Interviewer: The target is a SiaC family regulatory phosphoprotein domain-containing protein from Bacteroidota, possibly just one domain of it. Its sequence is: MESLLIQNTEDTPQIDFDLGTGIFSISGRSLPENAIEFYMPILEWIEKVLSETSDKTFVFEIKLEYFNTASSKQLAKMLLMIEKYNDLHNITIRWCYEKEDNDMLVSGNQYSKFLKLKFEFLEY

The starting design is a 68-residue minibinder: NAEWAKLTIEEKVAVLREEKGGKPFTEQDLIDLFLDQLADAGGKLTEEVIDDVESQVQAIAAYIEAHQ

Predicted structure:
């Protein structure tokens, strides 16, 4: 498996999934024209890594300035998929929100309510 | 949530409009609705449930847009 790097655009986030550090970062803005198409390879990559390894420590860093409704569905699917492997690894979801971005903080808390994943909330 | 699930789209929109007090809906309101409905599903959450909830939210959004 190789690390996954997708360069951001104005409306799509940067994907920087570094196998060497175990820090898998999604950052920027998520308003893709086709959210399913954008996120499908990302979800496939994550599942391959998590299913083919065990006893690793991973941090999924979600550092989004914005995301639209279509992206919110894809994030829910991604996090639910990660939860399937929570017992195989030490997984932390690091939900990052800008100072004064109450909507982003609320959204992160909402995700944490229906998932059995460990959430860490980080202001930046 | 059995009470919410029994409502038609029109009835759900009426409830949501009452909560907004006549203010216009935003995309964040739709995201909040989506995530709240997933939280209500709790430990029964699957990809199929996520898809169903999203479809319902989209129907609500379409109804609101069509009946402004």
């Amino acid at each position: 498996m190789e690390s996954l790097l997708i360069q951001n655009t104005e409306d799509t986030p940067q994907i920087d999934f570094d196998l060497g550090t175990g820090i898998f970062s999604i950052s920027g803005r998520s308003l893709p024209e086709n959210a399913i198409e954008f996120y499908m390879p990302i979800l496939e990559w994550i599942e391959k890594v998590l299913s083919e390894t065990s006893d690793k420590t991973f941090v999924f860093e979600i550092k989004l300035e914005y995301f639209n409704t279509a992206s919110s569905k894809q994030l829910a699917k991604m996090l639910l998929m990660i939860e399937k492997y929570n017992d195989l690894h030490n997984i932390t979801i690091r939900w990052c929100y800008e100072k004064e971005d109450n909507d982003m903080l609320v959204s992160g808390n909402q995700y944490s309510k229906f998932l059995k994943l460990k959430f860490e909330f980080l202001e930046y | 949530n059995a009470e919410w699930a029994k409502l038609t789209i029109e009835e759900k929109v009426a409830v949501l409009r009452e909560e907004k007090g006549g203010k216009p809906f935003t995309e964040q309101d739709l995201i909040d609705l989506f995530l709240d409905q997933l939280a209500d599903a709790g430990g029964k959450l699957t990809e199929e449930v996520i898809d169903d909830v999203e479809s319902q939210v989209q129907a609500i959004a379409a109804y609101i847009e069509a009946h402004q």

How does it sit on the target?

Designer: The binder's third helix lies across the site. Its Glu27 and Ile31 meet the target's loop around Asn68 and the helix beginning at Thr69, Phe34 rests on that helix, and Leu35 and Leu38 reach the target's Phe114. A loop follows, carrying Leu45, and then the fourth helix presents Ile50, Asp51 and Glu54 to the area around the target's Lys73 and Lys77. All structures and outcomes here are computed, and none is confirmed by experiment.

Interviewer: Each trial is compared with the best design so far, the parent sequence. What does E54R do in the binder's fourth helix?

Designer: It scores far below the parent sequence. Glu54 lies against the target's Lys73 and forms a salt bridge with it, while the arginine variant has no reliable placement on the target. Reversing the charge probably turns attraction into repulsion.

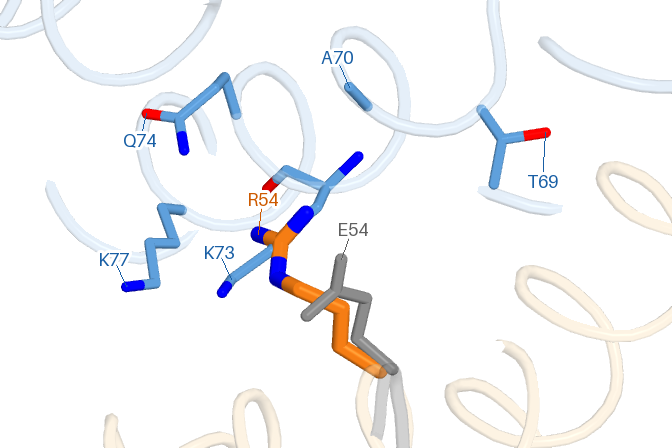
E54R laid onto the parent's pose near Lys73 and Lys77, with the old side chain gray, the new one orange and target residues blue. Dashes in these pictures mark polar contacts in a single prediction; the text counts only contacts that most of the models share.

Interviewer: And L38R, in the third helix?

Designer: Predicted affinity decreases sharply. Leu38 rests against the target's Phe114, and with arginine the model cannot settle on a binding arrangement. A long, charged side chain is probably a poor substitute in that snug, oily contact.

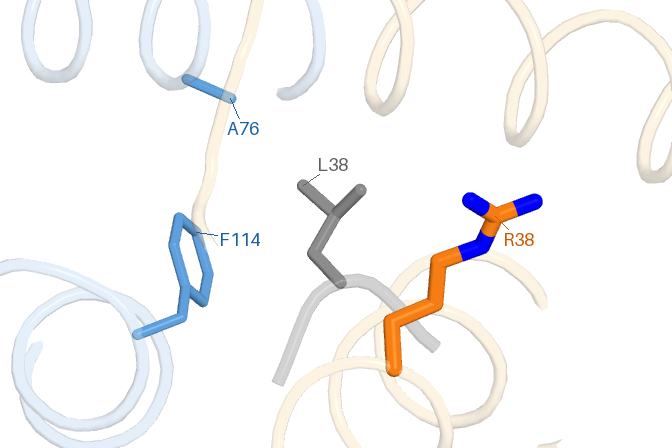
L38R laid onto the parent's pose, with the target's Ala76 and Phe114.

Interviewer: What about D51W, in the fourth helix?

Designer: That comes out far behind in the prediction. Asp51 forms salt bridges with the target's Lys73 and Lys77. Tryptophan cannot make them and finds no lasting contact of its own, and the binder's Ile31 also leaves the target's Ser72. A large ring seems no replacement for a charge here.

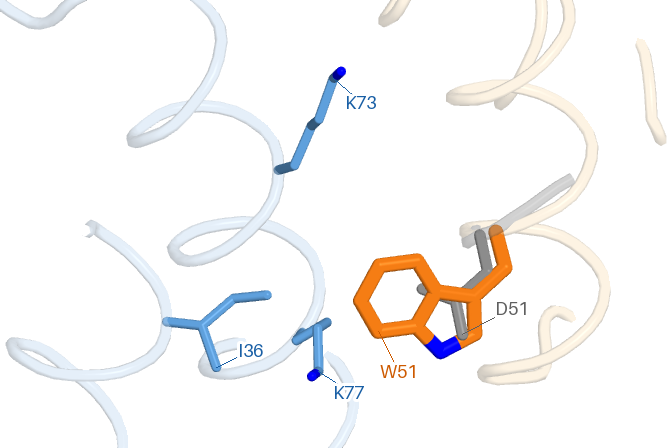
D51W with the target's Ile36, Lys73 and Lys77.

Interviewer: How does G42F fare in the loop between those helices?

Designer: By the model, it is much less likely to bind. Gly42 only grazes the target's Phe114, and phenylalanine makes no consistent contact. That doesn't explain so large a drop, though glycine allows backbone angles that other residues resist, and the loop may need them.

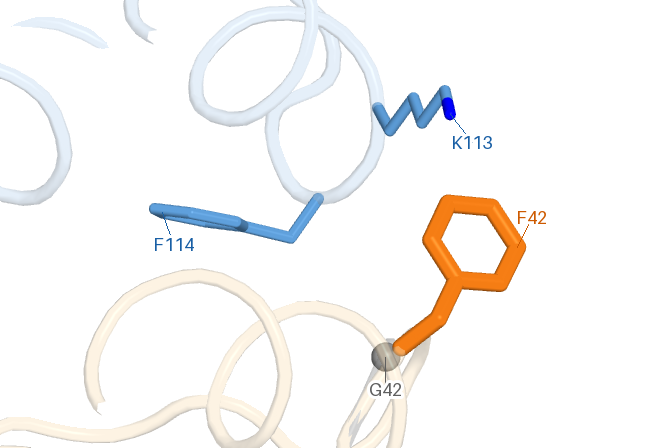
G42F near the target's Lys113 and Phe114.

Interviewer: What happens with I31A, in the third helix?

Designer: Predicted affinity decreases steeply. Ile31 nestles against the target's Phe67, Asn68, Thr69 and Ser72, whereas the alanine variant cannot be placed with confidence. A lone methyl group probably leaves much of that space unfilled.

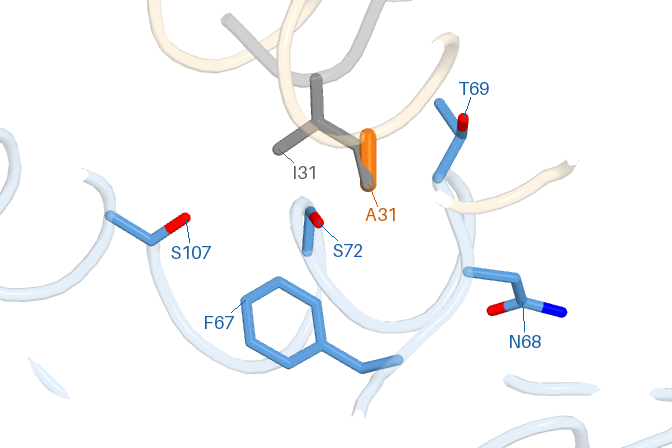
I31A with the target's Phe67, Asn68, Thr69, Ser72 and Ser107.

Interviewer: And E27K, near the start of that helix?

Designer: It scores far below the parent sequence. Glu27 lies against the target's Asn68 and hydrogen bonds to both the side chain and backbone of Thr69. Lysine merely brushes Tyr66 and Thr69. The start of a helix exposes backbone NH groups, which likely explains why an acceptor such as glutamate suits this part of the target.

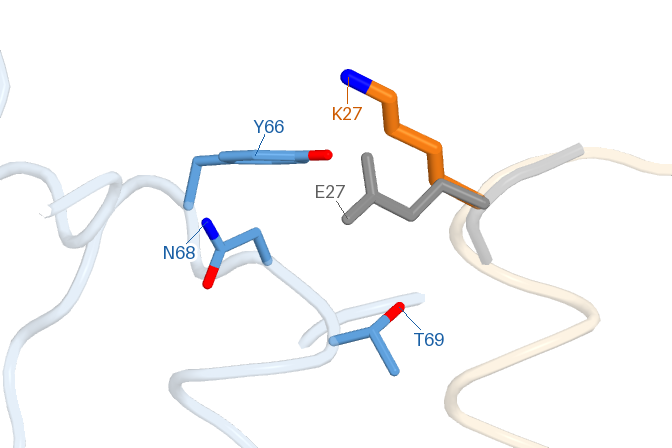
E27K beside the target's Tyr66, Asn68 and Thr69.

Interviewer: What does F34S do, midway along the same helix?

Designer: The design falls far behind in the prediction. Phe34 covers the target's Ser72, Lys73 and Ala76, while serine hardly reaches Ser72. The binder's Ile50 picks up Lys73, but Ile31 loses Ser72. The ring appears to supply a broad nonpolar surface that serine lacks.

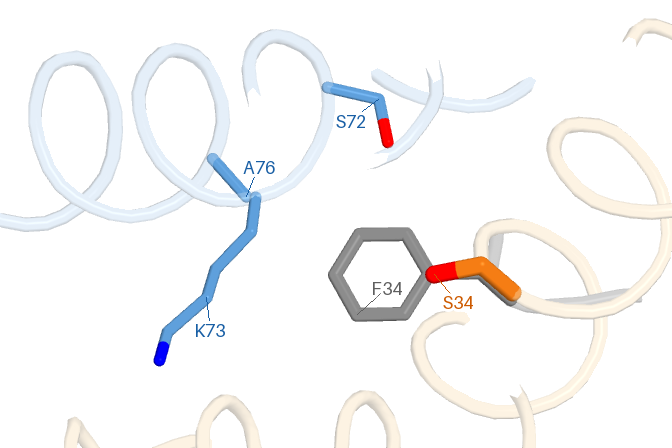
F34S with the target's Ser72, Lys73 and Ala76.

Interviewer: Back in the fourth helix, how does E54V compare?

Designer: It is much less likely to bind, by the model. Valine still leans on the target's Lys73, but the salt bridge is gone, as is the one from the binder's Asp51 to that lysine. Together with E54R, this suggests that position 54 needs a negative charge.

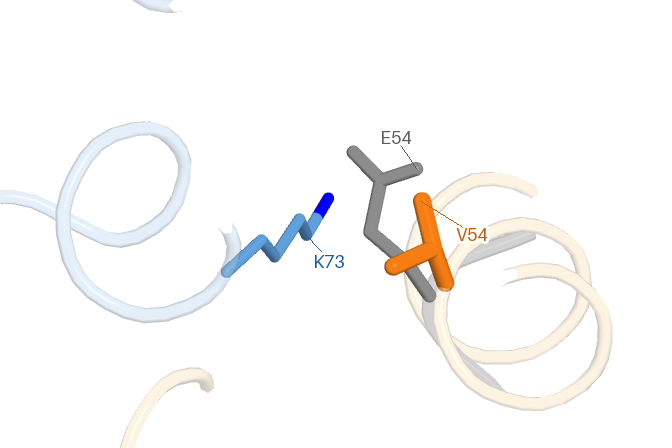
E54V next to the target's Lys73.

Interviewer: What about L35I, in the third helix?

Designer: Predicted affinity decreases. Leu35 fits among the target's Ser107, Gln110, Tyr111 and Phe114, and isoleucine misses Phe114. The binder's Ile31 loses Ser72, its Ile50 trades Leu80 for Lys73, and its Asp32 comes close to the target's like-charged Asp103. Branching nearer the backbone may shorten the reach and shift the whole fit.

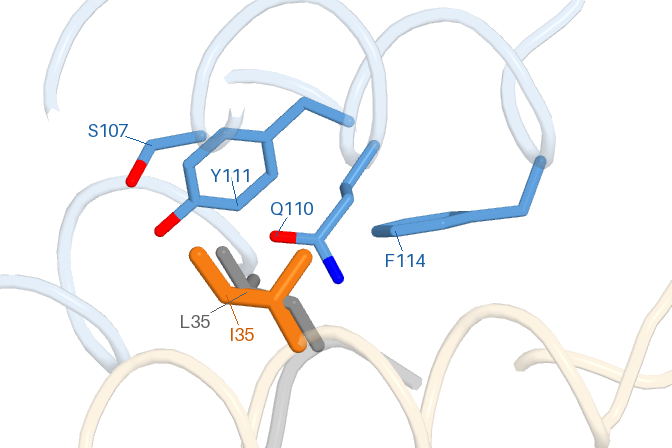
L35I among the target's Ser107, Gln110, Tyr111 and Phe114.

Interviewer: And L45W, in the loop?

Designer: That scores far below the parent sequence. Leu45 touches the target's Leu80 and Phe114, but with tryptophan no dependable complex emerges. The patch is hydrophobic, so the likely trouble is the size of the rigid double ring.

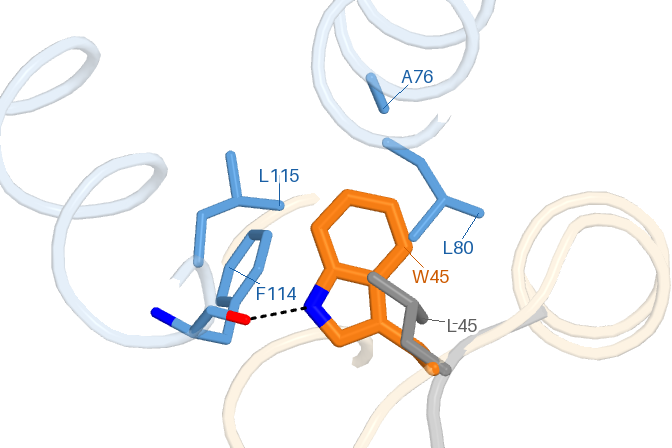
L45W with the target's Ala76, Leu80, Phe114 and Leu115.

Interviewer: Returning to position 35, what does L35M give?

Designer: It comes out behind in the prediction. Methionine keeps the target's Gln110 and Tyr111 but loses Ser107 and Phe114, and the binder's Asp36 no longer hydrogen bonds to Gln110. Both substitutes here are hydrophobic and both miss Phe114, so leucine's particular shape seems to matter.

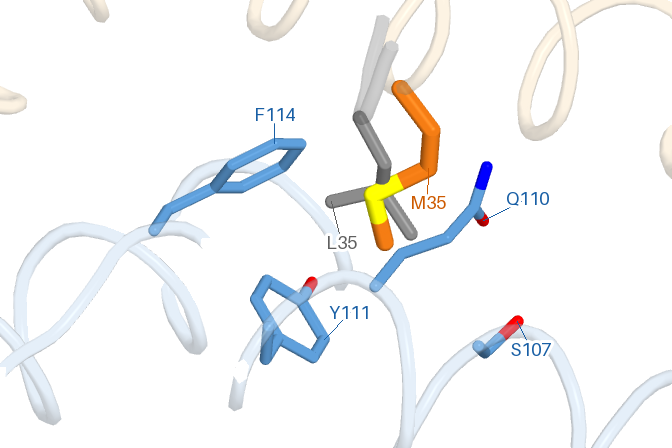
L35M among the target's Ser107, Gln110, Tyr111 and Phe114.

Interviewer: How about D51E, in the fourth helix?

Designer: The model makes it less likely to bind. Glutamate keeps the salt bridges to the target's Lys73 and Lys77, and the binder's Glu47 even adds one to Lys77, so the contacts don't account for the loss. Keeping the charge costs less than D51W does, but the longer, more flexible side chain may fit less well than aspartate.

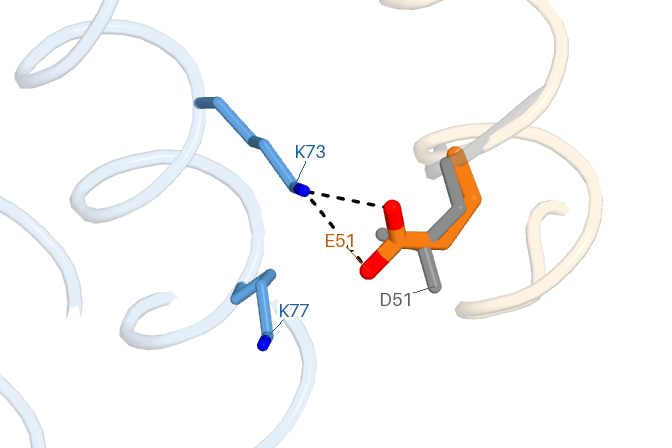
D51E with the target's Lys73 and Lys77.

Interviewer: What does I31Q do in the third helix?

Designer: Predicted affinity decreases, though less than with alanine. Glutamine still touches the target's Phe67 and Ser72 and adds a hydrogen bond to the Phe67 backbone, but gives up Asn68 and Thr69. The binder's Glu27 also loses Asn68, and Ile50 swaps Leu80 for Lys73. The new bond apparently cannot repay the loss of isoleucine's close fit.

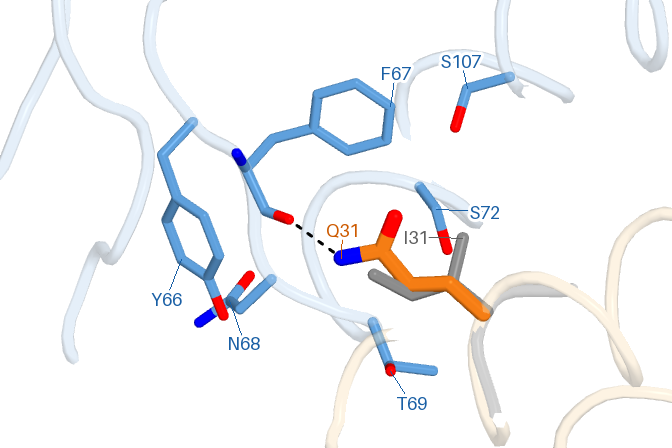
I31Q with the target's Phe67, Asn68, Thr69 and Ser72.

Interviewer: And L38W, further along?

Designer: It scores far below the parent sequence. In place of leucine's contact with the target's Phe114, there is no trustworthy arrangement at all. Arginine and tryptophan differ in chemistry but both are larger than leucine, which points to limited room.

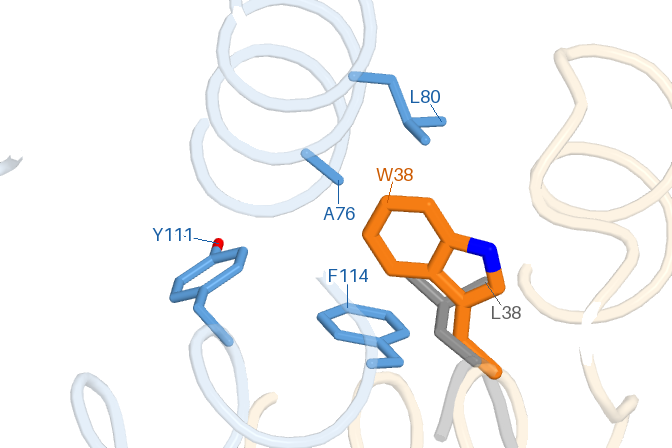
L38W near the target's Ala76, Leu80, Tyr111 and Phe114.

Interviewer: What comes of E54D, in the fourth helix?

Designer: It comes out ahead in the prediction and becomes the parent sequence. Like glutamate, aspartate lies against the target's Lys73 and forms a salt bridge with it, so the contacts alone don't explain the gain. It retains the negative charge that arginine and valine lack, perhaps holding it in place with less flexibility.

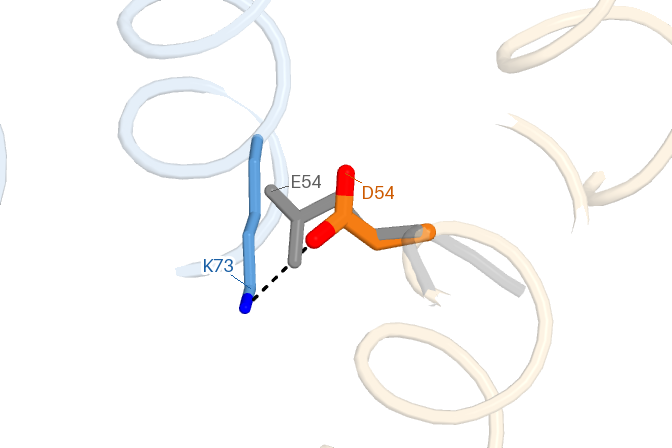
E54D next to the target's Lys73.

Interviewer: With Asp54 carried forward, how does F34Y fare in the third helix?

Designer: Predicted affinity decreases greatly. Tyrosine stays on the target's Ser72 and Lys73 but loses Ala76, and the binder's Ile31 loses Ser72. The added hydroxyl may be hard to accommodate. Serine loses those same contacts, so the site seems to favor a ring with no polar group.

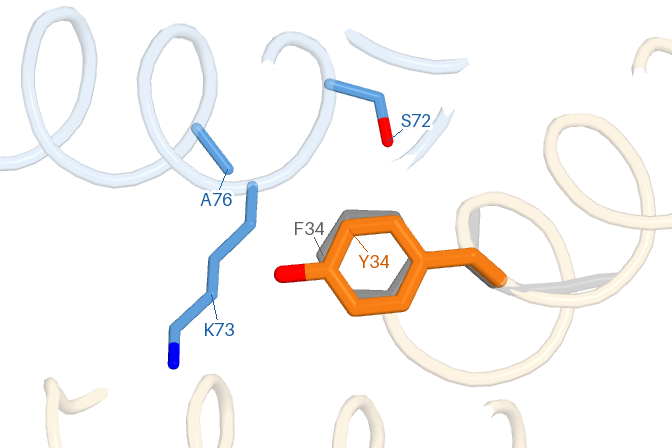
F34Y with the target's Ser72, Lys73 and Ala76.

Interviewer: What about A39S, late in that helix?

Designer: It scores about level with the parent sequence, so alanine stays. Ala39 just skims the target's Phe114, and serine skims Gln110, Lys113 and Phe114 without engaging any firmly. This edge position seems to accept either small residue.

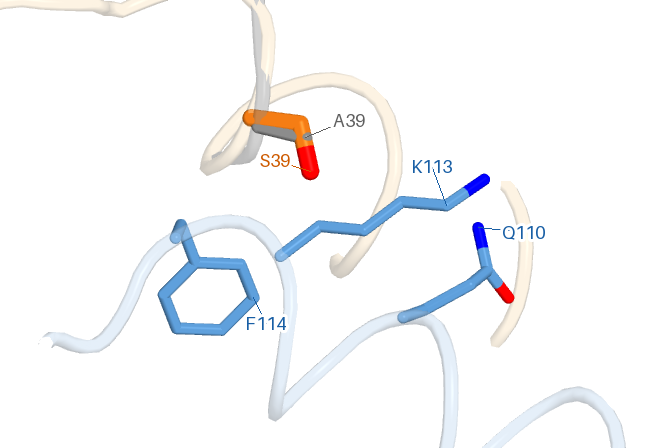
A39S near the target's Gln110, Lys113 and Phe114.

Interviewer: And T46W, in the loop?

Designer: By the model, it is far less likely to bind. Threonine and tryptophan both make only glancing contact with the target's Leu80, and the binder's Leu35 now loses Phe114. The added bulk gains nothing and may disturb how the loop positions the helices.

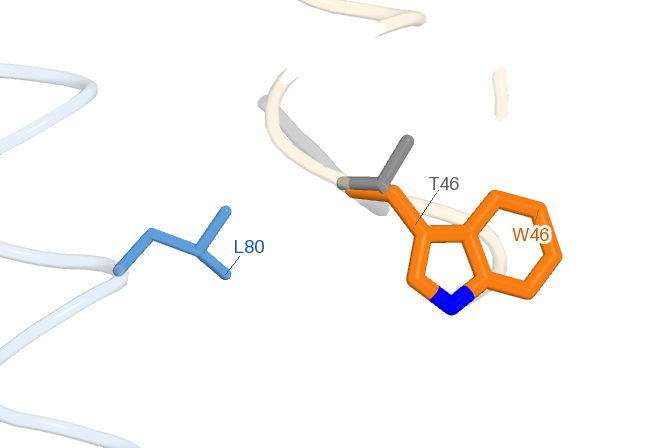
T46W beside the target's Leu80.

Interviewer: What does D32S do in the third helix?

Designer: Predicted affinity increases, and the change is kept. Asp32 hydrogen bonds to the target's Gln110 through its backbone. Serine preserves that bond and adds another through its side chain. It also removes a negative charge not far from the target's Asp103, and either effect could contribute.

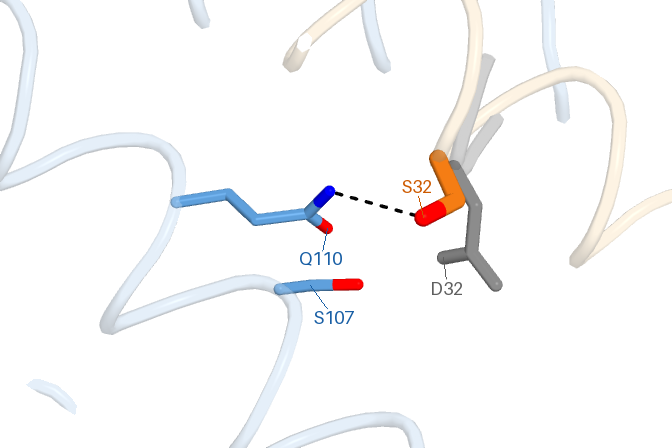
D32S with the target's Ser107 and Gln110.

Interviewer: Which design is best overall?

Designer: The one carrying E54D and D32S, which scores far above the starting design and has a confidently predicted interface. Its sequence is: NAEWAKLTIEEKVAVLREEKGGKPFTEQDLISLFLDQLADAGGKLTEEVIDDVDSQVQAIAAYIEAHQ

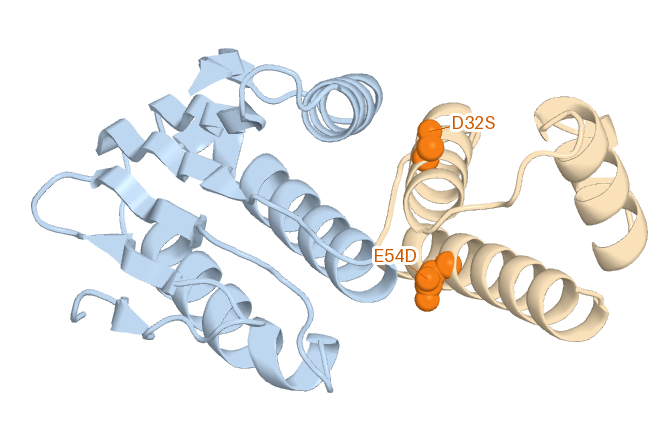
The whole final complex, with the target pale blue, the binder pale orange and the changed side chains, Ser32 and Asp54, as orange spheres.

Interviewer: So what does this target want from a binder?

Designer: The predictions favor a closely fitted hydrophobic core. The binder's Ile31 sits against the target's Phe67 to Thr69 and Ser72, Phe34 covers Ser72, Lys73 and Ala76, and Leu35, Leu38 and Leu45 gather around Phe114. Shape seems to count, since even near relatives at positions 34 and 35 score lower.

Around that core, they favor short acidic side chains at binder positions 51 and 54, facing the target's Lys73 and Lys77. Glutamate suits position 27, where it hydrogen bonds to Thr69, and a small, neutral serine suits position 32, beside Gln110. Position 39 tolerates alanine or serine.

The predictions argue against positive charge at positions 27, 38 and 54, against dropping the acid at 51 or 54, and against shrinking or adding polarity to 31 or 34. They also disfavor large aromatic replacements at position 38 and at loop positions 42, 45 and 46.